# Tuning a nanobody against a pyridoxamine 5'-phosphate oxidase putative domain

The target is a pyridoxamine 5'-phosphate oxidase putative domain-containing protein from unclassified Candidatus Accumulibacter.

Target sequence: MDHASELVLDAAQIDFVCGGVSISAASCRADGLPSLMRAVGCRVAADRRTLNVLLAATPGAGVLDDVRQSGAVAVVFSQPSTHRTLQIKGRDARVVPPEAGDAELAARYRDAFVDELRPLGYPEHVIRTVLGWPADDLVVLQFTAHALFVQTPGPRAGEALAEGGVGGGAGSAGSGGAR

Starting nanobody, numbered sequentially along the chain: QVQLVESGGGLVQAGGSLRLSCAASGNIFGEYLMGWYRQTPGSQRELVATIYRGGTNFAGNTNYVDSVKGRFTISGDNAKNTVYLQMSSLKPEDTAVYYCNLLRLLGLGPGAIDYWGQGTQVTVSS

This is the structural model for those sequences.
Amino acid sequence: MDHASELVLDAAQIDFVCGGVSISAASCRADGLPSLMRAVGCRVAADRRTLNVLLAATPGAGVLDDVRQSGAVAVVFSQPSTHRTLQIKGRDARVVPPEAGDAELAARYRDAFVDELRPLGYPEHVIRTVLGWPADDLVVLQFTAHALFVQTPGPRAGEALAEGGVGGGAGSAGSGGAR
Amino acid sequence: QVQLVESGGGLVQAGGSLRLSCAASGNIFGEYLMGWYRQTPGSQRELVATIYRGGTNFAGNTNYVDSVKGRFTISGDNAKNTVYLQMSSLKPEDTAVYYCNLLRLLGLGPGAIDYWGQGTQVTVSS
């Protein structure tokens, strides 16, 4: 059992990544440019370390192709109202079919994100346009949390929570905040 | 800065068709939403249709107000940074000034920036 297999999300982190926050998934080939796509929901398995990130397959083809080749993924969860940000990386990512209920999960995610952005002045139709993927185009990026980075505004900004493969991701963005 | 130039408005009889165009120029990058809004005198601007452009490929996600569904189609030309509104089966109540809008999403955080065109008149005679 290596150190990465014991990385688990706490309850607050699970609520955050499964809530109405902005979700961006990125991957790359070994020597290629990064690919990036906005996701439309997330669920965390009972082990609190397996993430299932919902994407639309057609617009996400670039990310999916890179994941199939490299297994590498970085997912950024960011709350627009507070700038609270959690980045989770995996090295075992796979593309799997959606499970029953994932269409409804994506719908609940859209509703939650509309509520998050309403105080910021975004009309509901803007968010529903951005996230308006058909349910029959959904796929899932499934991966084990390998590294976790937190940027939380306030006195604990920049604290590392857990580290594994830290040097591989997008630029250090300064602080790998921790919780 | 972004500039938006609308064209294609005019006078048309009920049941007719028009195609509006909005060409965007300037520093256009990242995620954005383009769309059409309309306004009659004494009323607020109302949504007509929007199209999302973002990601590694532009997704063609669209949204329409109920009163135009099935009659109007929004589309885009990525190479020209242009969006179109194909209006069919026009009714006198579609008479309005039609405005193009571009909303730069800035990661859907605070401070999104929108840009408006000058407007183009559409008049549908009965």

All structures and binding outcomes here are predictions, with no measured affinities behind them.

## 1. What happens when CDR2 and CDR3 change together?

Tyr52Ala/Pro110Leu makes the nanobody far less likely to bind, by the model. In the parent sequence, Tyr52 in CDR2 rests against target Thr129 and Val130, and Pro110 in CDR3 against target Leu120. Losing the aromatic ring or proline's rigidity could be responsible, but the variant has no reliable placement to inspect.

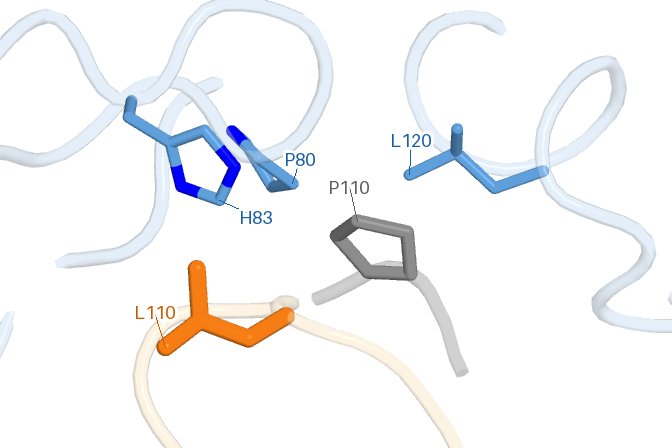
Pro110Leu overlaid on the parent's pose near target Pro80, His83 and Leu120, with the old side chain gray, the new one orange and target residues blue. Only one of the repeated predictions is pictured each time, with dashes for its possible hydrogen bonds; some don't hold up in repeat predictions, and the text doesn't count them.

## 2. Does a charge suit position 103?

Gly55Pro/Leu103Glu ranks far lower, and the model cannot dock it with confidence. Leu103 in CDR3 lies against target Val126, a nonpolar neighbor that would offer glutamate no charge partner. Gly55 makes no lasting target contact, though proline there could strain CDR2.

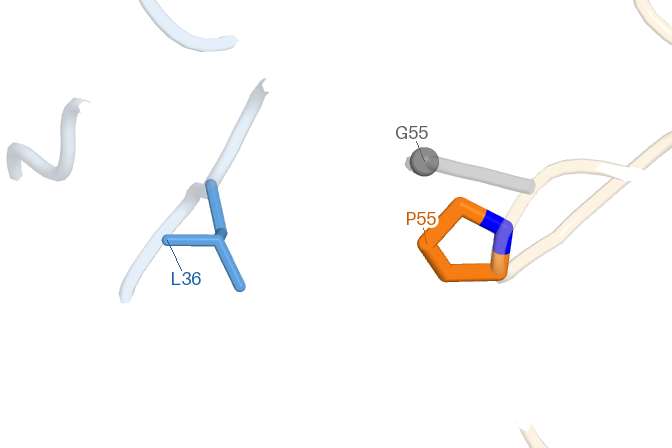
Gly55Pro overlaid on the parent's pose, with target Leu36.

## 3. How does glutamine compare with glutamate in CDR1?

With Glu31Gln/Gly55Ser, predicted binding becomes much less likely. The nanobody's Glu31 forms a salt bridge with target Arg38, which glutamine, similar in shape but neutral, cannot reproduce. No convincing complex emerges, and the serine may share the blame.

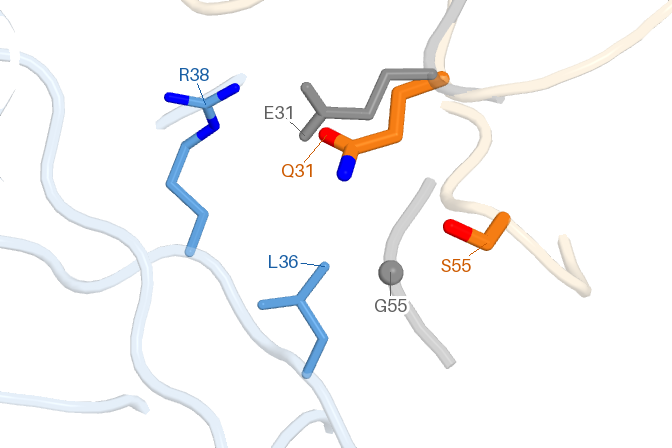
Glu31Gln/Gly55Ser overlaid on the parent's pose, with target Leu36 and Arg38.

## 4. What about two positions at the margin of the interface?

Ile51Leu/Gly55Phe falls far down the ranking, with no dependable pose. Ile51 only grazes target Thr129 and Gly55 has no stable partner, so the contacts do not explain this. Three losing variants now replace Gly55, suggesting that CDR2 may need its flexibility.

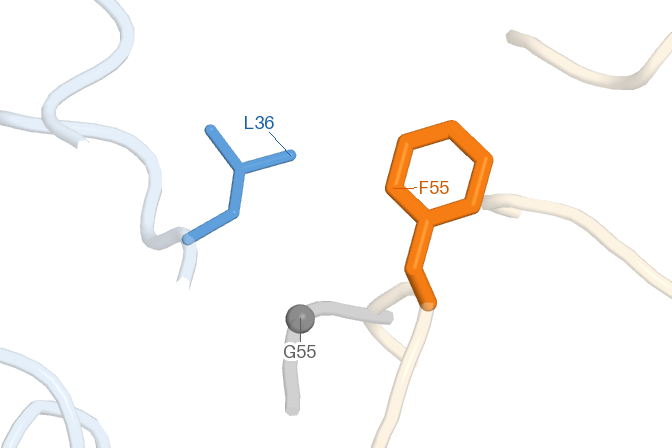
Gly55Phe overlaid on the parent's pose, with target Leu36.

## 5. Can side chains go where CDR3 has glycines?

Gly107Leu/Gly109Glu is much less likely to bind, by the model, and its placement is uncertain. In the parent sequence, Gly107 just brushes target Arg38, while Gly109 makes a backbone hydrogen bond to target Tyr122. Side chains could alter the loop shape that supports this bond.

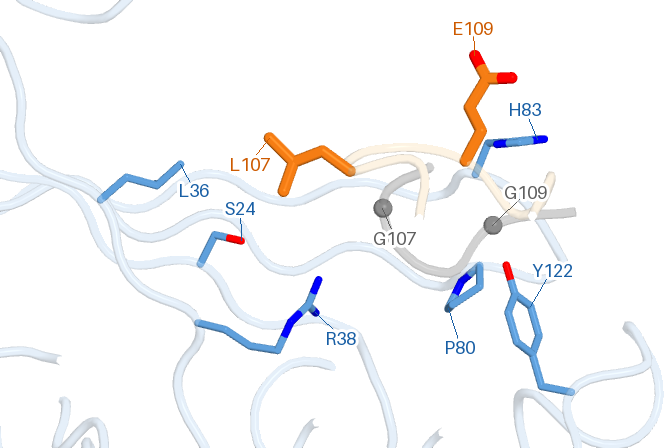
Gly107Leu/Gly109Glu overlaid on the parent's pose, with target Arg38, Tyr122 and nearby residues.

## 6. Can lysine stand in for leucine?

Leu33Lys/Leu108Lys ranks far below the parent sequence and yields no trustworthy complex. Leu33 in CDR1 contacts target Val126 and Thr129, while Leu108 in CDR3 nestles among target Arg38, Phe113, Leu117 and Tyr122. Lysine would bring charge to largely nonpolar surfaces and, at 108, might be repelled by that arginine.

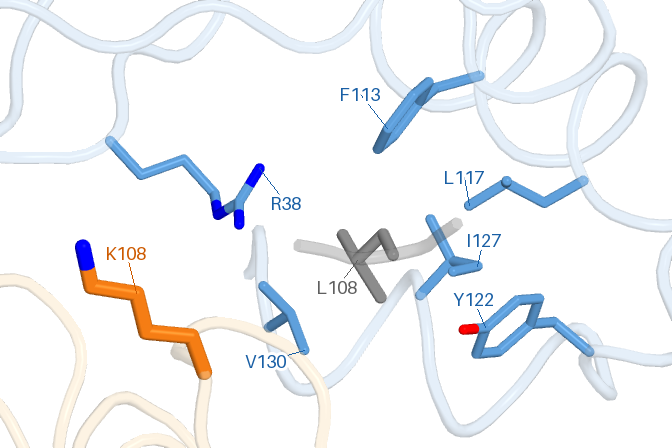
Leu108Lys overlaid on the parent's pose, with target Arg38, Phe113, Leu117, Tyr122, Ile127 and Val130.

## 7. How do proline at 52 and aspartate at 109 fare?

The model rates Tyr52Pro/Gly109Asp far less likely to bind and settles on no pose. Proline removes the aromatic ring that covers target Thr129 and Val130. Aspartate replaces the glycine whose backbone bonds to target Tyr122. Either change could also distort its loop.

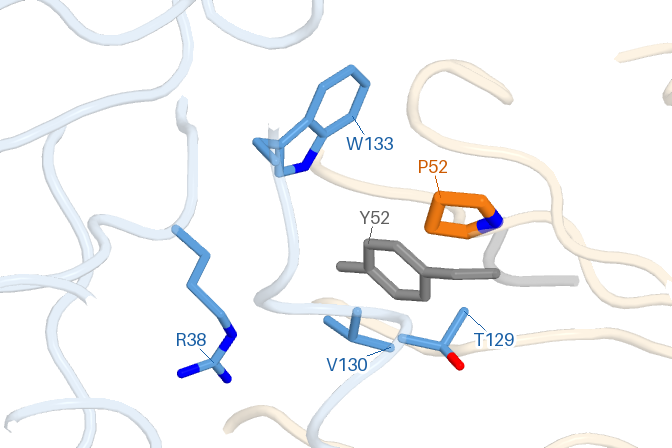
Tyr52Pro with target Arg38, Thr129, Val130 and Trp133.

## 8. What do polar residues do early in CDR3?

Leu103Ser/Leu105Arg ranks much lower, without a credible docking position. Leu103 normally touches target Val126, and Leu105 both leans on target Tyr122 and hydrogen-bonds to it through the backbone. A small hydroxyl and a charged group probably make poor substitutes for these hydrophobic side chains.

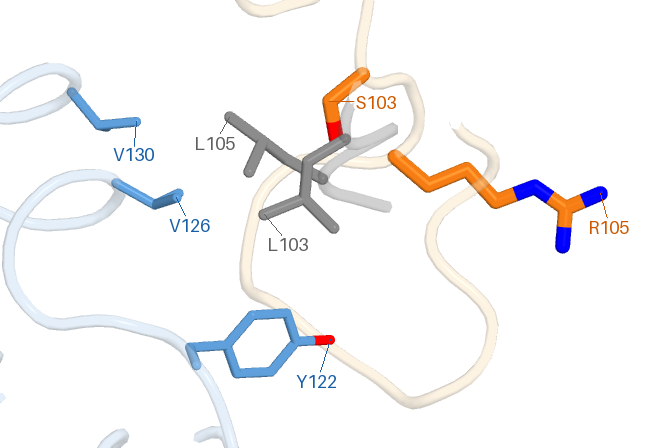
Leu103Ser/Leu105Arg with target Tyr122, Val126 and Val130.

## 9. What does Glu31Gln do alongside a different mutation?

Glu31Gln/Pro110Val is again far less likely to bind, by the model, with no clear pose. It gives up the salt bridge to target Arg38 and the proline beside target Leu120. Both Glu31Gln variants lose, which fits a useful charge pair, though neither isolates it.

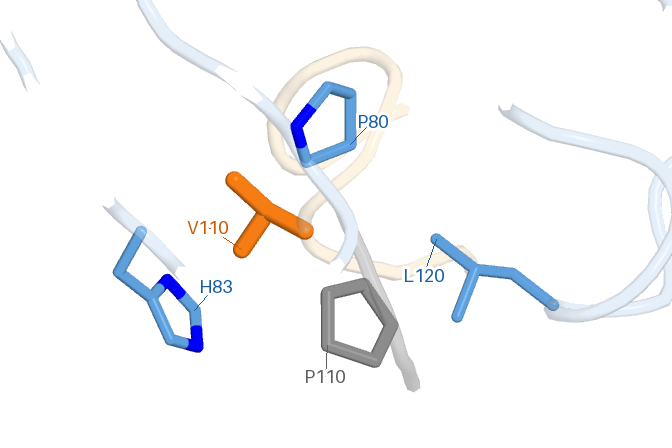
Pro110Val overlaid on the parent's pose, with target Pro80, His83 and Leu120.

## 10. What follows from serine at 56 and proline at 107?

Thr56Ser/Gly107Pro drops far below the parent sequence and cannot be placed reliably. Thr56 in CDR2 has no persistent target contact, and Gly107 hardly reaches target Arg38. The contacts offer no explanation, although proline would restrict how CDR3 bends.

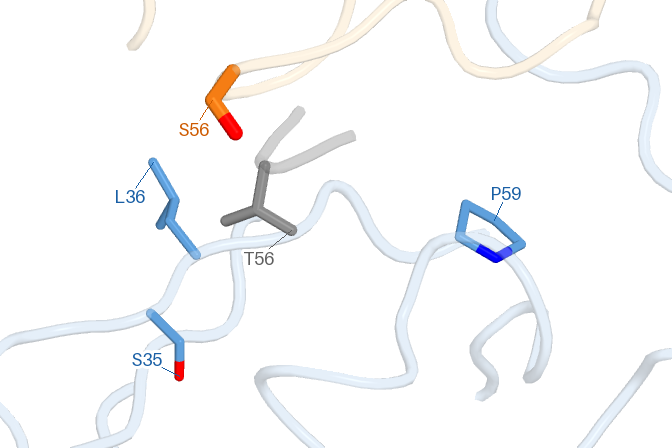
Thr56Ser with target Ser35, Leu36 and Pro59.

## 11. Does methionine behave like leucine at 33?

Leu33Met/Thr56Asn ranks lower. Met33 keeps leucine's contacts with target Val126 and Thr129, and Asn56, like threonine, finds no regular partner. The nanobody shifts on the target, perhaps to accommodate the longer methionine, but the contacts leave the loss unexplained.

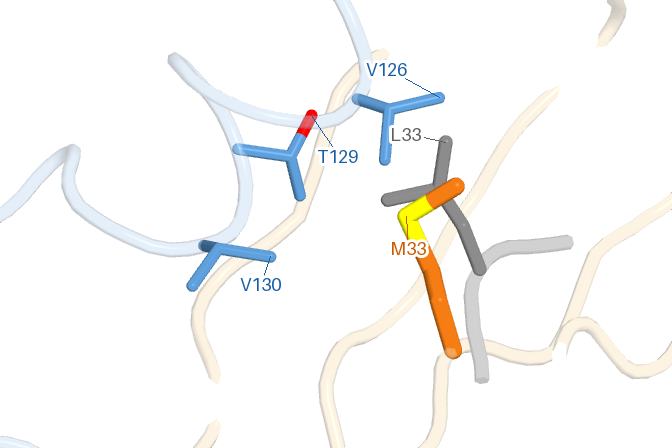
Leu33Met with target Val126, Thr129 and Val130.

## 12. What do asparagine at 50 and glutamate at 106 change?

Thr50Asn/Leu106Glu is more likely to bind, by the model, and becomes the parent sequence. Asn50 in CDR2 retains threonine's hydrogen bond to target Thr129 and now also packs against it. Position 106 in CDR3 has no steady contact before or after, so glutamate may simply suit an exposed site.

Meanwhile, the nanobody's Tyr52 loses contact with target Thr129, and its Asn61 with target Gly132. Either mutation could account for the net gain.

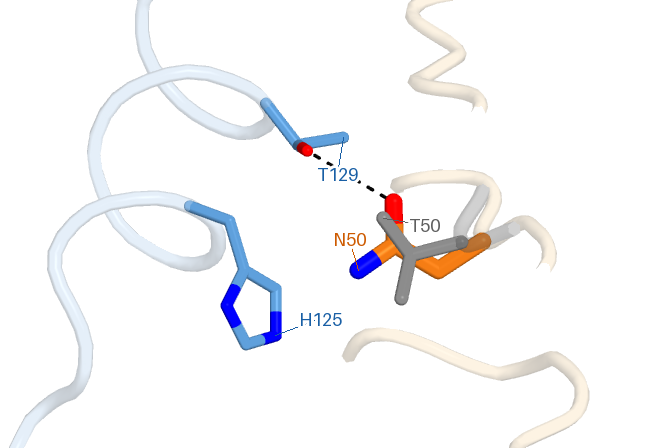
Thr50Asn with target His125 and Thr129.

## 13. How does CDR3 respond to replacing its Gly-Pro pair?

Gly109Asp/Pro110His ranks below the new parent sequence. Asp109 loses glycine's backbone hydrogen bond to target Tyr122. His110 makes such a bond instead, but gives up proline's packing on target Leu120. The relocated bond apparently does not compensate for the altered loop.

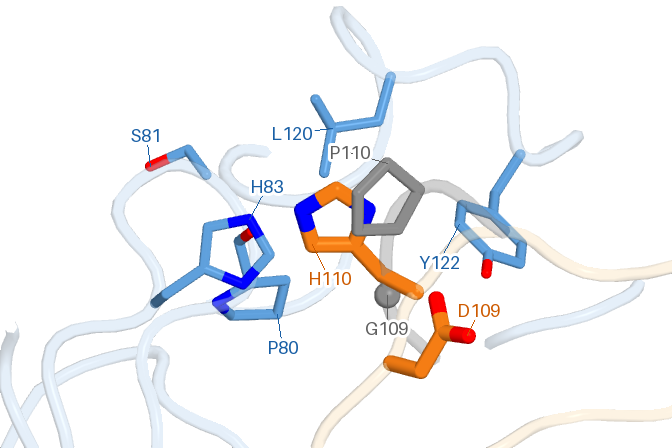
Gly109Asp/Pro110His with target Pro80, Ser81, His83, Leu120 and Tyr122.

## 14. What does a pair of opposite charges do in CDR3?

Leu108Glu/Gly109Arg sharply lowers the modelled chance of binding and leaves the pose unresolved. Glutamate might pair with target Arg38, but it also inherits leucine's nonpolar neighbors, target Phe113, Leu117 and Tyr122. Arginine could additionally disturb the backbone bond from position 109 to that tyrosine.

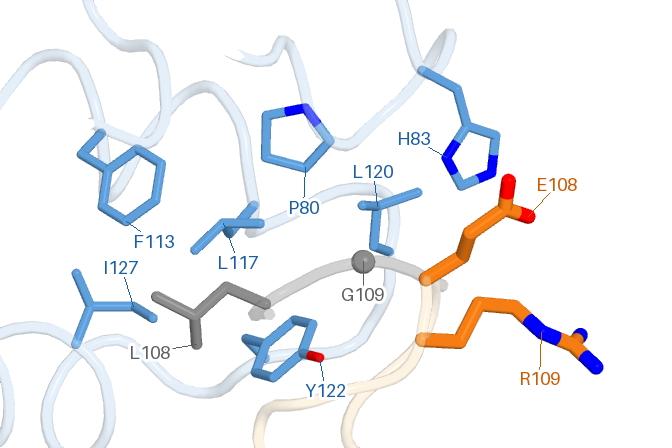
Leu108Glu/Gly109Arg overlaid on the parent's pose, with target Phe113, Leu117, Tyr122 and nearby residues.

## 15. How do phenylalanine at 52 and arginine at 110 compare with the originals?

Tyr52Phe/Pro110Arg ranks far lower, with no well-defined complex. Tyr52 lies against target Val130 and Trp133 in this parent sequence, and phenylalanine removes only its hydroxyl. Placing a flexible, charged arginine beside target Leu120 seems the bigger disruption, though the effects cannot be separated.

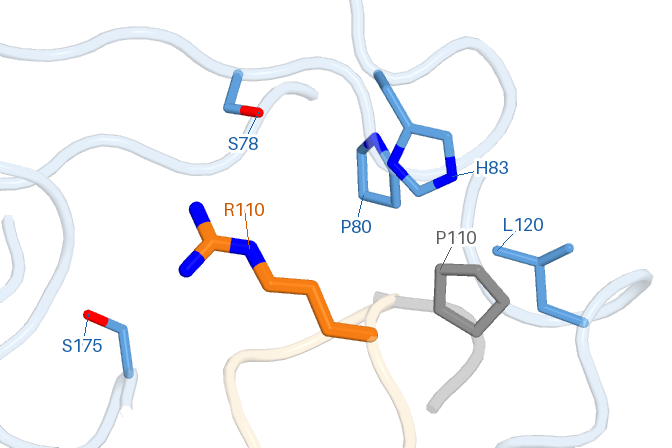
Pro110Arg with target Ser78, Pro80, His83, Leu120 and Ser175.

## 16. What if proline and threonine replace two CDR3 leucines?

By the model, Leu105Pro/Leu108Thr is far less likely to bind and has no secure placement. Proline lacks a backbone NH and constrains the chain, which could upset the hydrogen bond from position 105 to target Tyr122. Threonine offers less nonpolar surface to target Phe113 and Leu117.

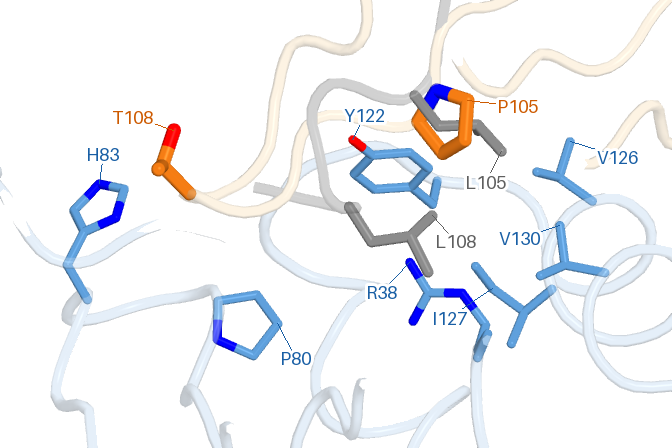
Leu105Pro/Leu108Thr overlaid on the parent's pose, with target Arg38, Tyr122 and nearby residues.

## 17. What about phenylalanine at 105 with proline at 107?

Leu105Phe/Gly107Pro ranks far higher and takes over as the parent sequence. The pose shifts, and Phe105 trades leucine's backbone bond to target Tyr122 for packing against target Arg38, Phe113, Leu117, Tyr122 and Val130. Pro107 contacts target Phe113 and Leu117, whereas glycine only skimmed target Ser22 and Arg38.

The nanobody's Leu108 leaves target Arg38, Phe113 and Leu117. Its Leu103 now touches target Tyr122, to which its Arg104 and Glu106 form backbone hydrogen bonds. The aromatic ring plausibly fills the hydrophobic patch better, with proline holding the rearranged loop. Gly107Pro also appears in losing variant 10, so any benefit seems to depend on the surrounding sequence.

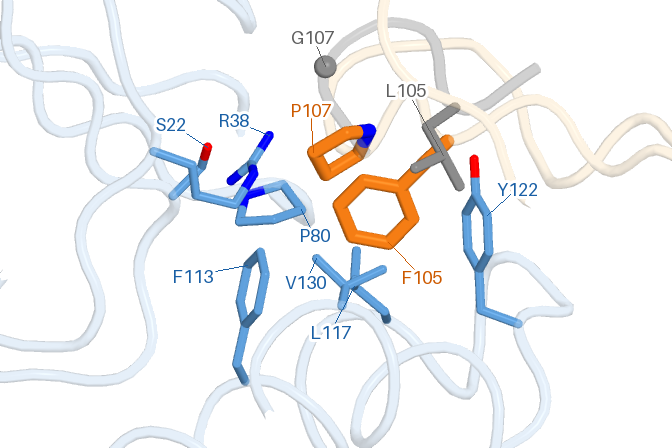
Leu105Phe/Gly107Pro with target Ser22, Arg38, Pro80, Phe113, Leu117, Tyr122 and Val130.

## 18. How does valine suit positions 33 and 112?

Leu33Val/Ala112Val is more likely to bind, by the model, and is kept. Val33 still touches target Val126 but no longer Thr129 or Val130. Val112 in CDR3 retains alanine's packing on target Gly121 and Tyr122, losing a backbone hydrogen bond to target Leu120.

Elsewhere, the nanobody's Tyr52 regains target Thr129 and its Leu103 reaches target Pro123. Its Asn63 loses target Thr129, and its Arg104 loses the bond to target Tyr122. The shorter residue at 33 may let its neighbors settle, but these mixed changes do not clearly explain the gain.

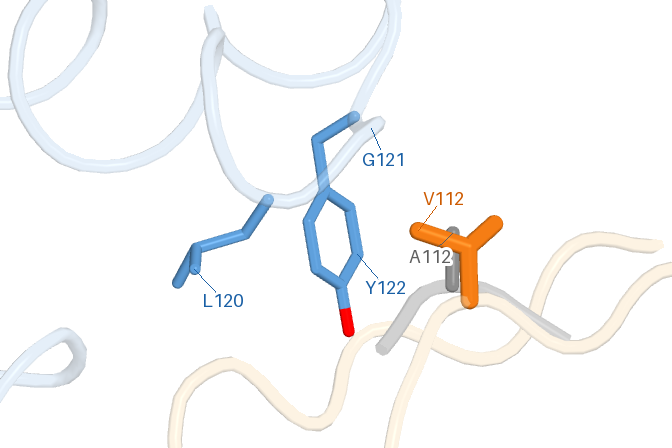
Ala112Val with target Leu120, Gly121 and Tyr122.

## What does this target want from a binder?

The best design carries Leu33Val/Thr50Asn/Leu105Phe/Gly107Pro/Leu106Glu/Ala112Val. It ranks far above the start and has a confidently predicted interface.

Final sequence: QVQLVESGGGLVQAGGSLRLSCAASGNIFGEYVMGWYRQTPGSQRELVANIYRGGTNFAGNTNYVDSVKGRFTISGDNAKNTVYLQMSSLKPEDTAVYYCNLLRFEPLGPGVIDYWGQGTQVTVSS

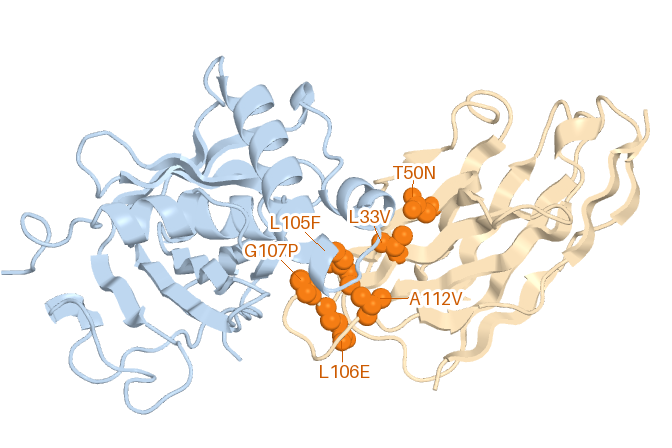
The final complex, with the target pale blue, the nanobody pale orange and side chains that differ from the start as orange spheres.

The predictions favor an aromatic residue at nanobody position 105, filling the patch of target Phe113, Leu117, Tyr122, Ile127 and Val130 beside Arg38. Nonpolar CDR3 residues surround it: Pro107 on target Pro80, Phe113 and Leu117, Leu108 on target Ser78 and Pro80, and Leu103 and Val112 against target Tyr122. Glu106 binds that tyrosine through a backbone hydrogen bond.

Along the target helix from His125 to Val130, the favored arrangement mixes packing with hydrogen bonds. The nanobody's framework Tyr37 and Leu47 meet target His125, its compact Val33 meets target Val126, and its Asn50 and Asn61 hydrogen-bond to target Thr129. Its aromatic Tyr52 extends to target Trp133, and its acidic Glu31 pairs with target Arg38.

The predictions argue against charged or small polar residues at nanobody positions 103, 105 and 108, lysine or methionine at 33, and replacing Glu31, Tyr52, Gly55, Gly109 or Pro110. Every variant carries two mutations, so these preferences are inferences, and most of the losses arise before CDR3 rearranges.